Binder design against the 3D domain-containing protein from Bacillales

Target sequence: MQLNEQRELNKRLRAEIKRLEAKQWRDFTATAYTADCPEGCTGITKTGVDVRNQTHVNGRRVVATDPAVIPLGTVIEIRFADGRLERAIALDTGGAIRGNIIDYLVSDNATAVQFGRQRVKIRIIGEAK

Starting binder, a 63-residue minibinder: MSDEEKRQKIAESTAEIARKAGITDLDRLREVAEDFVRRRSYKLGLEYRPEDVEATIRLFLSQ

The predicted pose of the binder on its target:
Amino acid sequence: MQLNEQRELNKRLRAEIKRLEAKQWRDFTATAYTADCPEGCTGITKTGVDVRNQTHVNGRRVVATDPAVIPLGTVIEIRFADGRLERAIALDTGGAIRGNIIDYLVSDNATAVQFGRQRVKIRIIGEAK
Amino acid sequence: MSDEEKRQKIAESTAEIARKAGITDLDRLREVAEDFVRRRSYKLGLEYRPEDVEATIRLFLSQ
């Protein structure tokens, strides 16, 4: 009786620890991109979302991720070096976006250049779908 | 458009973006060129080539 209760408690604790670990802040590098390019890019994300005239979907910033690290459809929170927090959603991919790198969608190339390459912290907070 | 025409367009547009951003530091220029060339090459189905970054830098400096 009590041994079975201890085993069930241990199972629940291990599951909770794993859940908390998935929500931990992880170190990422962020760059920035725009939807348009003069060379004729489509402005459509890998997931089929048109971002030519928007940087957000349902109040969340569109980002490109490595799907092996942050699956498409994942909602994340980004913490910038100054402590600012922003919610984002992984809706795009990119050839250079591998591992702990994201590409942060912005509205113009001057903003993308000023964003640069910066260190951010990211945690997963859910899935939109 | 041929692959080389796409690569030339990428280099030209990237150099112009960097110029409009007011970049004066060569290390910063290379960083911007690497990021934009890599991203845009991927979007057009091209492999990243370091030569395209060098072409971007040459175009930037030629103005």

All structures and effects on binding described here are computed predictions, not measurements.

1. K9R and R39E together are expected to enhance affinity over the starting design. Binder position 9, in helix 1, only grazes target E39 with either side chain. In helix 2, R39 hydrogen-bonds to the target's A32 backbone and pairs with its D103. The glutamate keeps only the packing on target Y33 and puts like charge near D103, while binder F36 gains contact with target N109. These contacts do not readily explain the gain. This design becomes the incumbent.

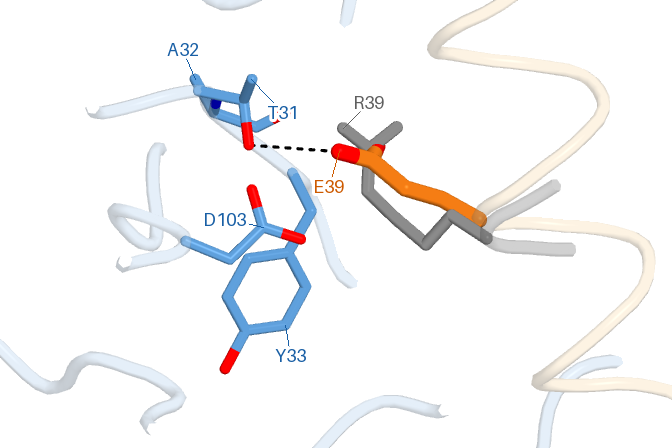
R39E beside target T31, A32, Y33 and D103, with the old side chain gray, the new one orange and target residues blue. Dashes in these pictures mark polar contacts in a single prediction; the text goes by what most predictions agree on, which may be fewer bonds.

2. R28I with F36W, both in helix 2, is expected to reduce affinity sharply. In the incumbent, R28 hydrogen-bonds to the backbone of target V113, and F36 rests against target N109, A112 and V113. Isoleucine cannot donate that bond and tryptophan may be too bulky, but the complex cannot be modelled reliably enough to tell.

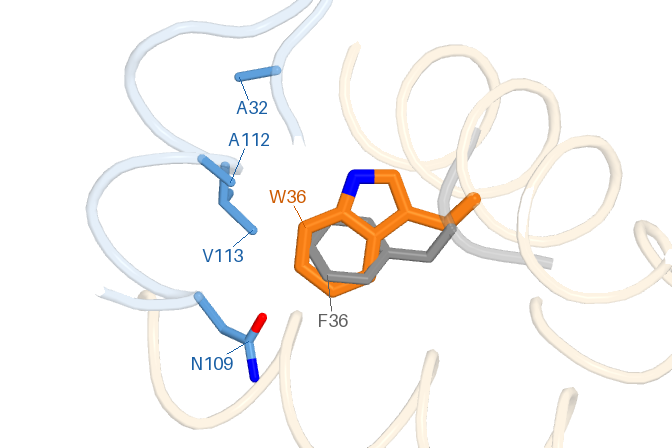
F36W with target A32, N109, A112 and V113.

3. R40K alone is expected to reduce affinity. From helix 2, the arginine reaches four target residues: the D36 backbone, C37, E39 and N109. Lysine keeps only E39, and binder K43 trades its salt bridge with target D92 for a hydrogen bond to the target's T34 backbone. In this setting, charge alone seems not to replace arginine's several hydrogen-bond donors.

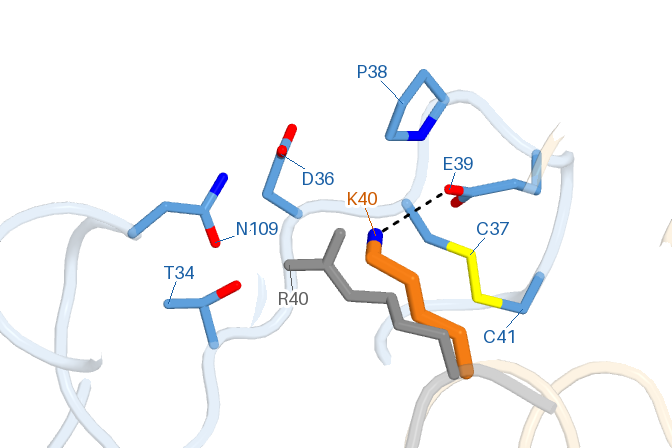
R40K among target D36, C37, P38, E39 and N109.

4. A large gain in affinity is expected from R38A, in helix 2. The arginine lies against target A96, whereas alanine only brushes G95 and A96. Binder Y42 now packs on target T93 and binder K43 hydrogen-bonds to that residue's backbone, although binder D35 loses its packing on target R117. Removing a long, charged side chain probably lets the helix settle against this loop. The design becomes the incumbent.

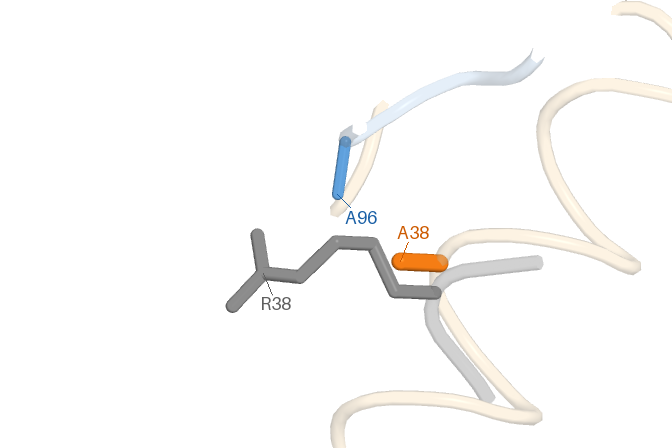
R38A next to target A96.

5. Combining R28I and E31N in helix 2 is expected to reduce affinity greatly. N31 adds hydrogen bonds to target R117, on which E31 simply packs. However, I28 gives up the bond to the target's V113 backbone, and binder K43 loses its bond to target T93. Both R28I designs fare badly, which suggests that the arginine matters, though neither isolates it.

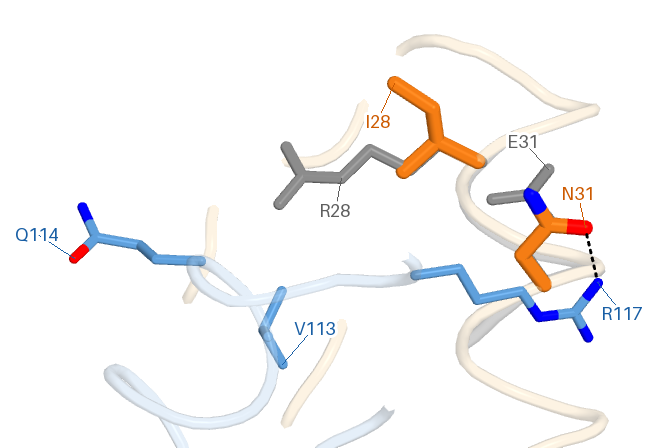
E31N and R28I near target V113, Q114 and R117.

6. D35E, one extra methylene in helix 2, is expected to cause a steep drop in affinity. The aspartate forms a salt bridge with target R117. Glutamate instead reaches target T31 and the A32 backbone, bringing its charge close to D103. Binder E34 also loses its bridge to R117, and binder F36 and K43 each lose a contact. The shorter acid apparently suits R117 while staying clear of D103.

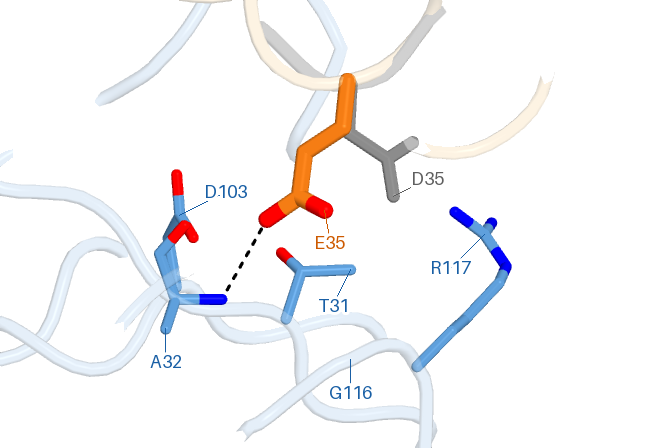
D35E with target T31, A32, D103 and R117.

7. For I10H with F36Y, affinity is expected to fall substantially. In helix 1, histidine packs on target E39 as isoleucine does. Y36 hydrogen-bonds to target N109 but leaves A112 and V113, while binder S13, R40 and K43 each lose a hydrogen bond. The added hydroxyl may pull the ring off its nonpolar patch, although H10 could share the blame.

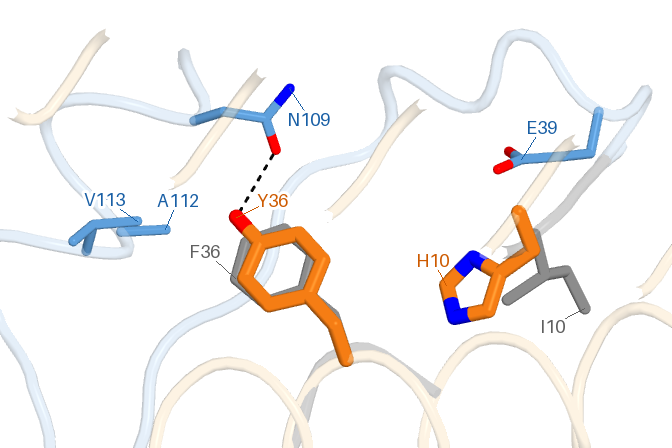
F36Y and I10H with target E39, N109, A112 and V113.

8. R40Y and Y42V are expected to reduce affinity markedly. Y40 lies on target C37 and P38 without any of arginine's polar bonds. Further along helix 2, Y42 covers target T93, G94 and G95 and hydrogen-bonds to T93, whereas valine reaches only G95. Binder I10 and S13 also lose their contacts with target E39. New contacts from binder K43 appear insufficient to offset these losses.

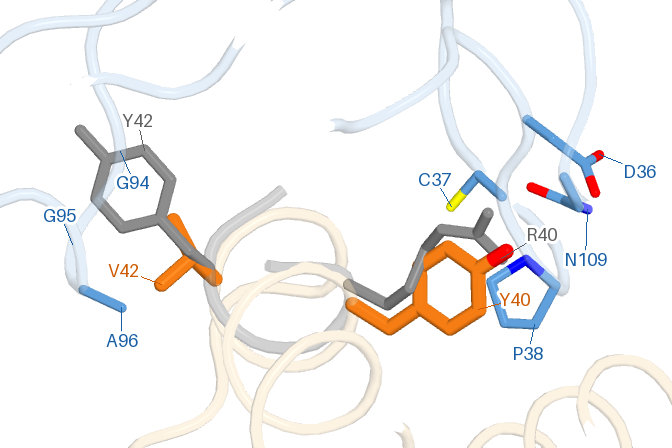
R40Y and Y42V with target C37, P38, G94, G95 and N109.

9. Much lower affinity is expected from E34K with Y42D. Reversing the charge at binder position 34, in helix 2, removes a salt bridge to target R117 and leaves no lasting contact. D42 touches target G94 and hydrogen-bonds to the G95 backbone, but loses T93. Glycines leave the backbone exposed, so a broad ring plausibly covers this loop better than a small acid.

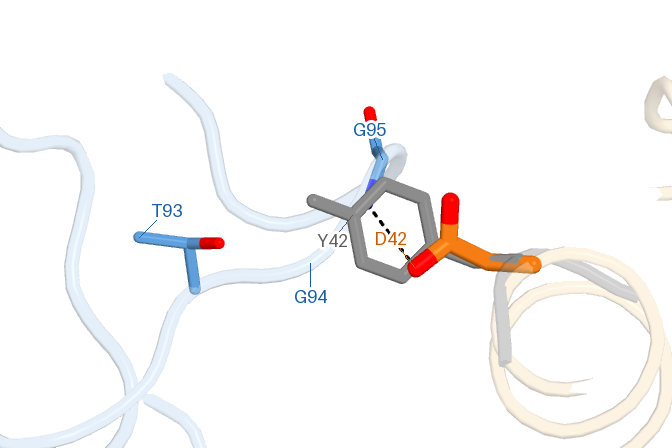
Y42D against target T93, G94 and G95.

10. D35R with R40E is expected to reduce affinity severely. No reliable binding mode emerges, so the new contacts are unknown. In the incumbent, D35 pairs with target R117 and R40 with target E39, and reversing both charges would presumably turn two attractions into repulsions.

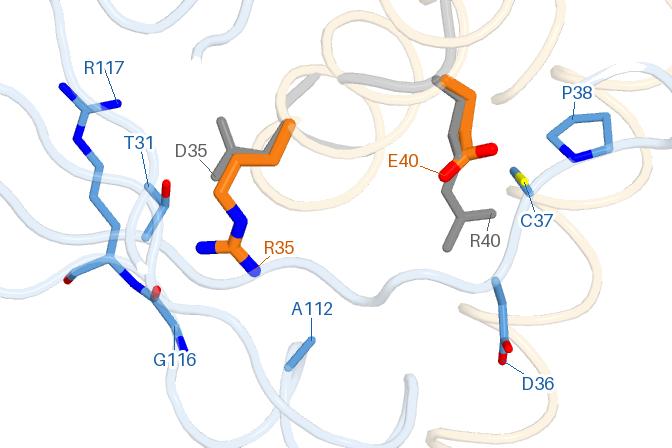
R40E and D35R with target T31, D36, C37, P38 and R117.

11. The pair F36L and R40K is expected to lower affinity considerably. Leucine makes no persistent contact where phenylalanine meets target N109, A112 and V113, and K40 again keeps only target E39. The decline exceeds that for R40K alone in design 3, hinting that leucine is too small, although the two designs have different parents.

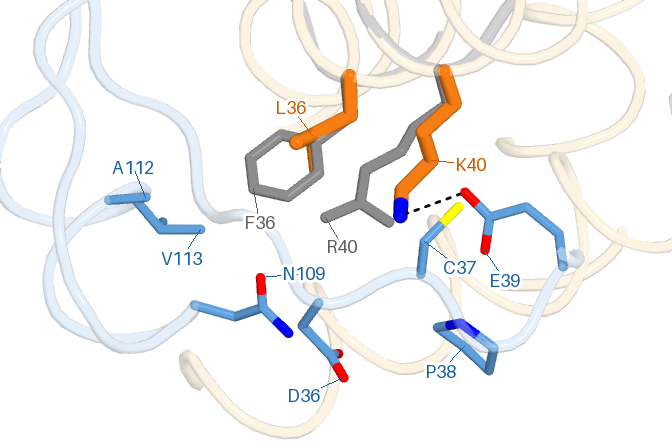
R40K and F36L with target D36, E39, N109, A112 and V113.

12. V32P and K43Y, both in helix 2, are expected to bring a large loss of affinity. Proline drops valine's packing on target V113 and may distort the helix, as binder R28 also loses its bond to V113. Y43 packs on target Y33 and C41, but offers D92 a neutral hydrogen bond in place of lysine's salt bridge. Either mutation could be responsible.

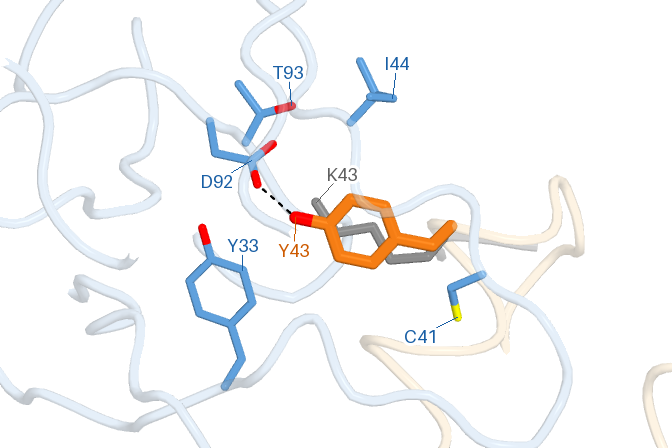
K43Y with target Y33, C41, D92 and T93.

13. S13A with D35K is expected to reduce affinity. In helix 1, alanine removes serine's hydrogen bond to target E39. K35 leaves target R117 for T31, the A32 backbone and a salt bridge with D103, while binder E31 and E34 lose R117 too. The penalty is smaller than for D35E, perhaps because lysine complements D103 where glutamate repels it.

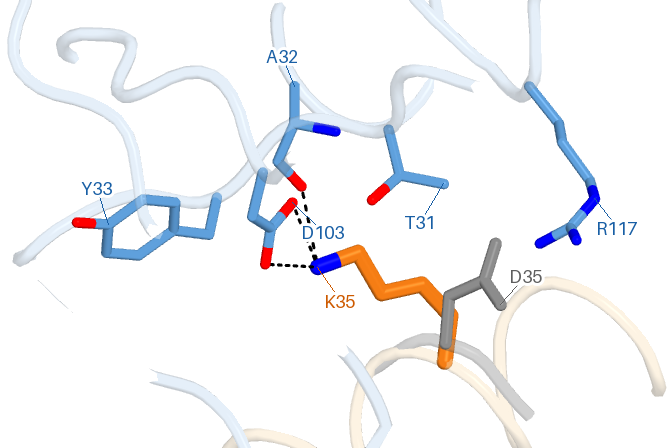
D35K with target T31, A32, D103 and R117.

14. A55K is expected to leave affinity essentially unchanged. This position lies in the binder's third helix, and neither side chain makes sustained contact with the target, which probably explains the tolerance. The incumbent keeps A55.

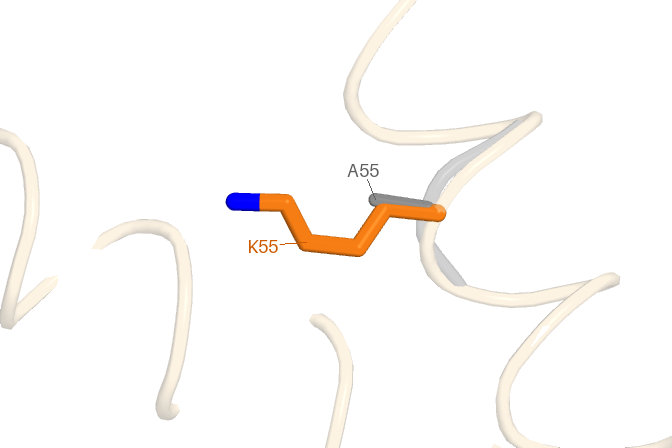
A55K, with no target residue close enough to draw.

15. A major reduction in affinity is expected for F36E with R40F. The model finds no dependable placement for this binder. The likely cost is twofold: an acid replaces the ring on the target's A112 and V113 patch, and a nonpolar ring replaces the cation paired with target E39.

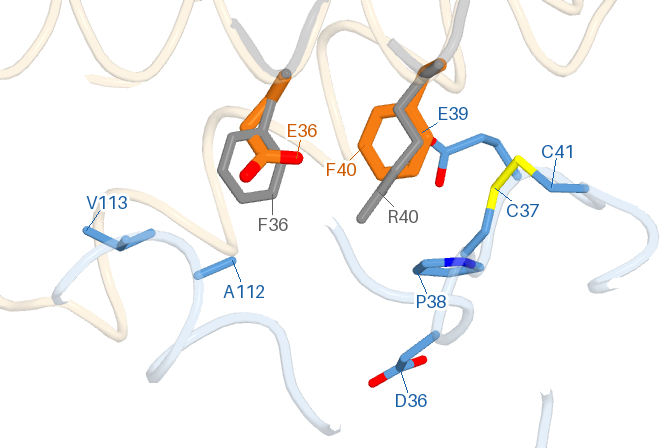
R40F and F36E laid onto the earlier design's pose, near target D36, C37, E39, A112 and V113.

16. E39H together with R40K is expected to enhance affinity. Histidine keeps the packing on target Y33, adds a hydrogen bond to the T34 backbone and removes the negative charge beside D103. K40 holds the target's D36 backbone and E39, but not C37 or N109. Binder F36 loses target N109 and A112, and binder K43 its bond to T93, so these contacts seem dispensable here. Since R40K alone is unfavorable in design 3, histidine probably supplies the gain, though the mutations may cooperate. Both enter the incumbent.

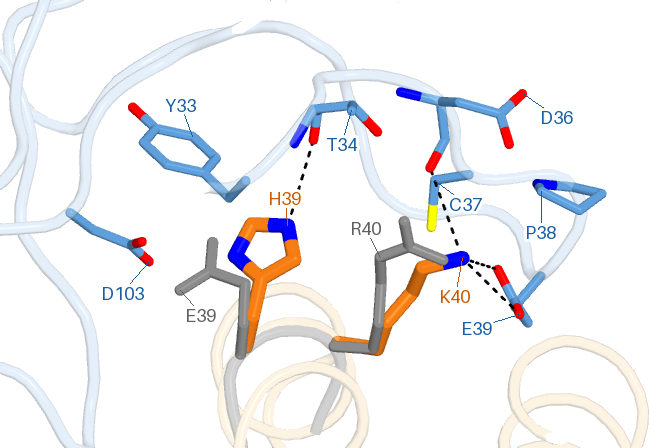
R40K and E39H with target Y33, T34, D36, E39 and D103.

17. On its own, S13A is expected to reduce affinity. Serine hydrogen-bonds to target E39, whereas alanine only skims P38 and E39. With no other contact changing, the hydroxyl appears to be a useful link between helix 1 and this acidic target loop.

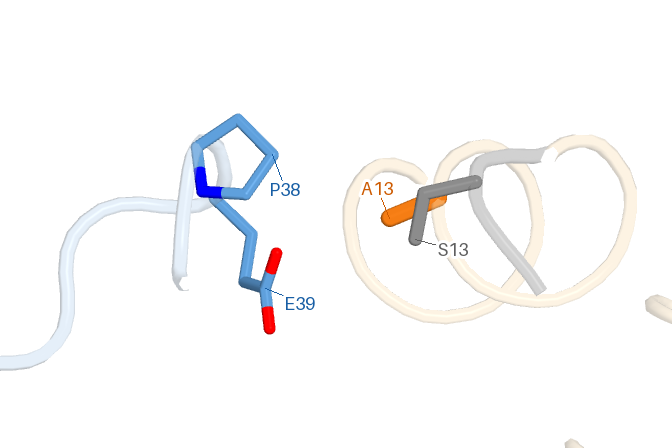
S13A beside target P38 and E39.

18. A38R with H39S is expected to cut affinity heavily. The restored arginine packs on target A96 but brings positive charge near target R117. Serine loses histidine's bond to target T34 and scarcely reaches Y33. Binder D35 and F36 regain some packing, apparently too little to compensate. The result agrees with design 4, though the lost ring may also contribute.

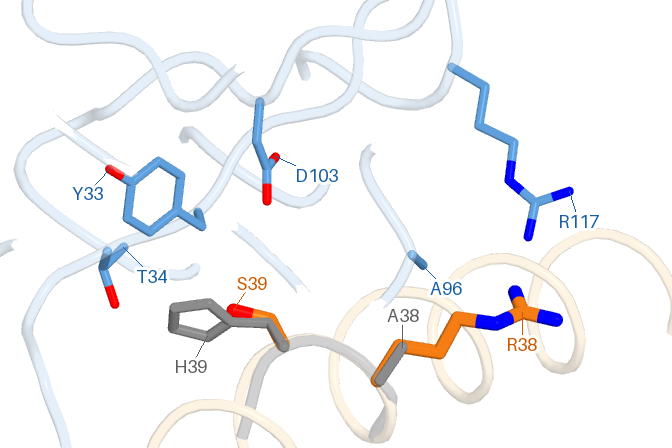
H39S and A38R with target Y33, T34, A96, D103 and R117.

19. H39R with Q63R is expected to reduce affinity. The binder's C-terminal residue 63 stays off the target in both forms, making position 39 the likelier cause. Arginine keeps target Y33 and exchanges the T34 bond for an A32 backbone bond and a salt bridge with D103. As in design 1, the design with that bridge fares worse, for reasons the contacts leave unclear.

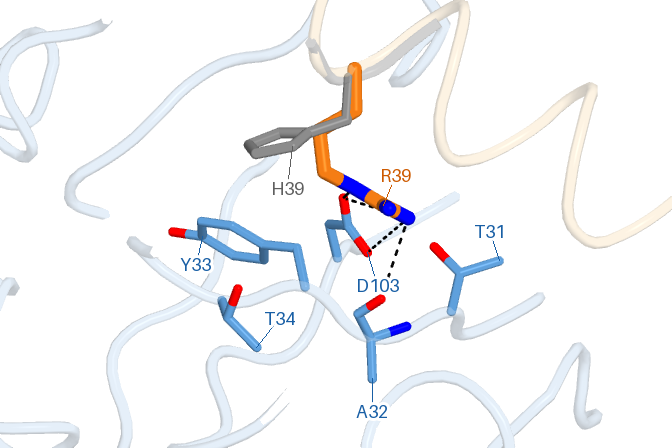
H39R with target A32, Y33, T34 and D103.

Design 16 is the best overall. It carries K9R, R38A, R39H and R40K relative to the start, has a confidently modelled interface and is expected to have much higher affinity.

Final sequence: MSDEEKRQRIAESTAEIARKAGITDLDRLREVAEDFVAHKSYKLGLEYRPEDVEATIRLFLSQ

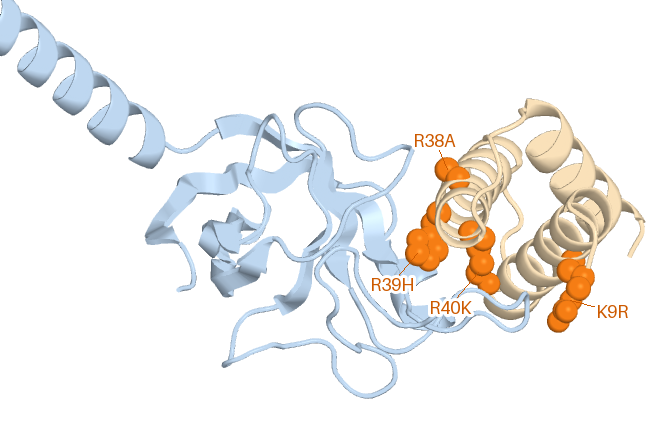
The final complex, with the target pale blue, the binder pale orange and side chains that differ from the start as orange spheres.

The predictions favor a binder whose second helix carries most of the interface. At one end, binder R28 bonds to the backbone of target V113, and nonpolar V32 and F36 pack on that residue, helped by binder A21 and I23. Binder E31, E34 and D35 meet target R117, with the short aspartate preferred at 35. Position 38 is best kept small, and histidine is the favored residue at 39, against target Y33 and T34.

At the other end, the target's acids call for cations: arginine or lysine at binder position 40 for target E39, with lysine favored only alongside H39, and lysine at 43 for target D92. Binder Y42 supplies a ring over target T93 to G95. Binder L44, R9, I10 and the S13 hydroxyl complete the contacts around target E39.

The clearest mutations to avoid are glutamate at 35, arginine at 38 and alanine at 13. The predictions also discourage replacing R28, F36 or Y42, removing the charge at 40, reversing it at 34 or putting proline in helix 2, though that evidence comes only from paired mutations.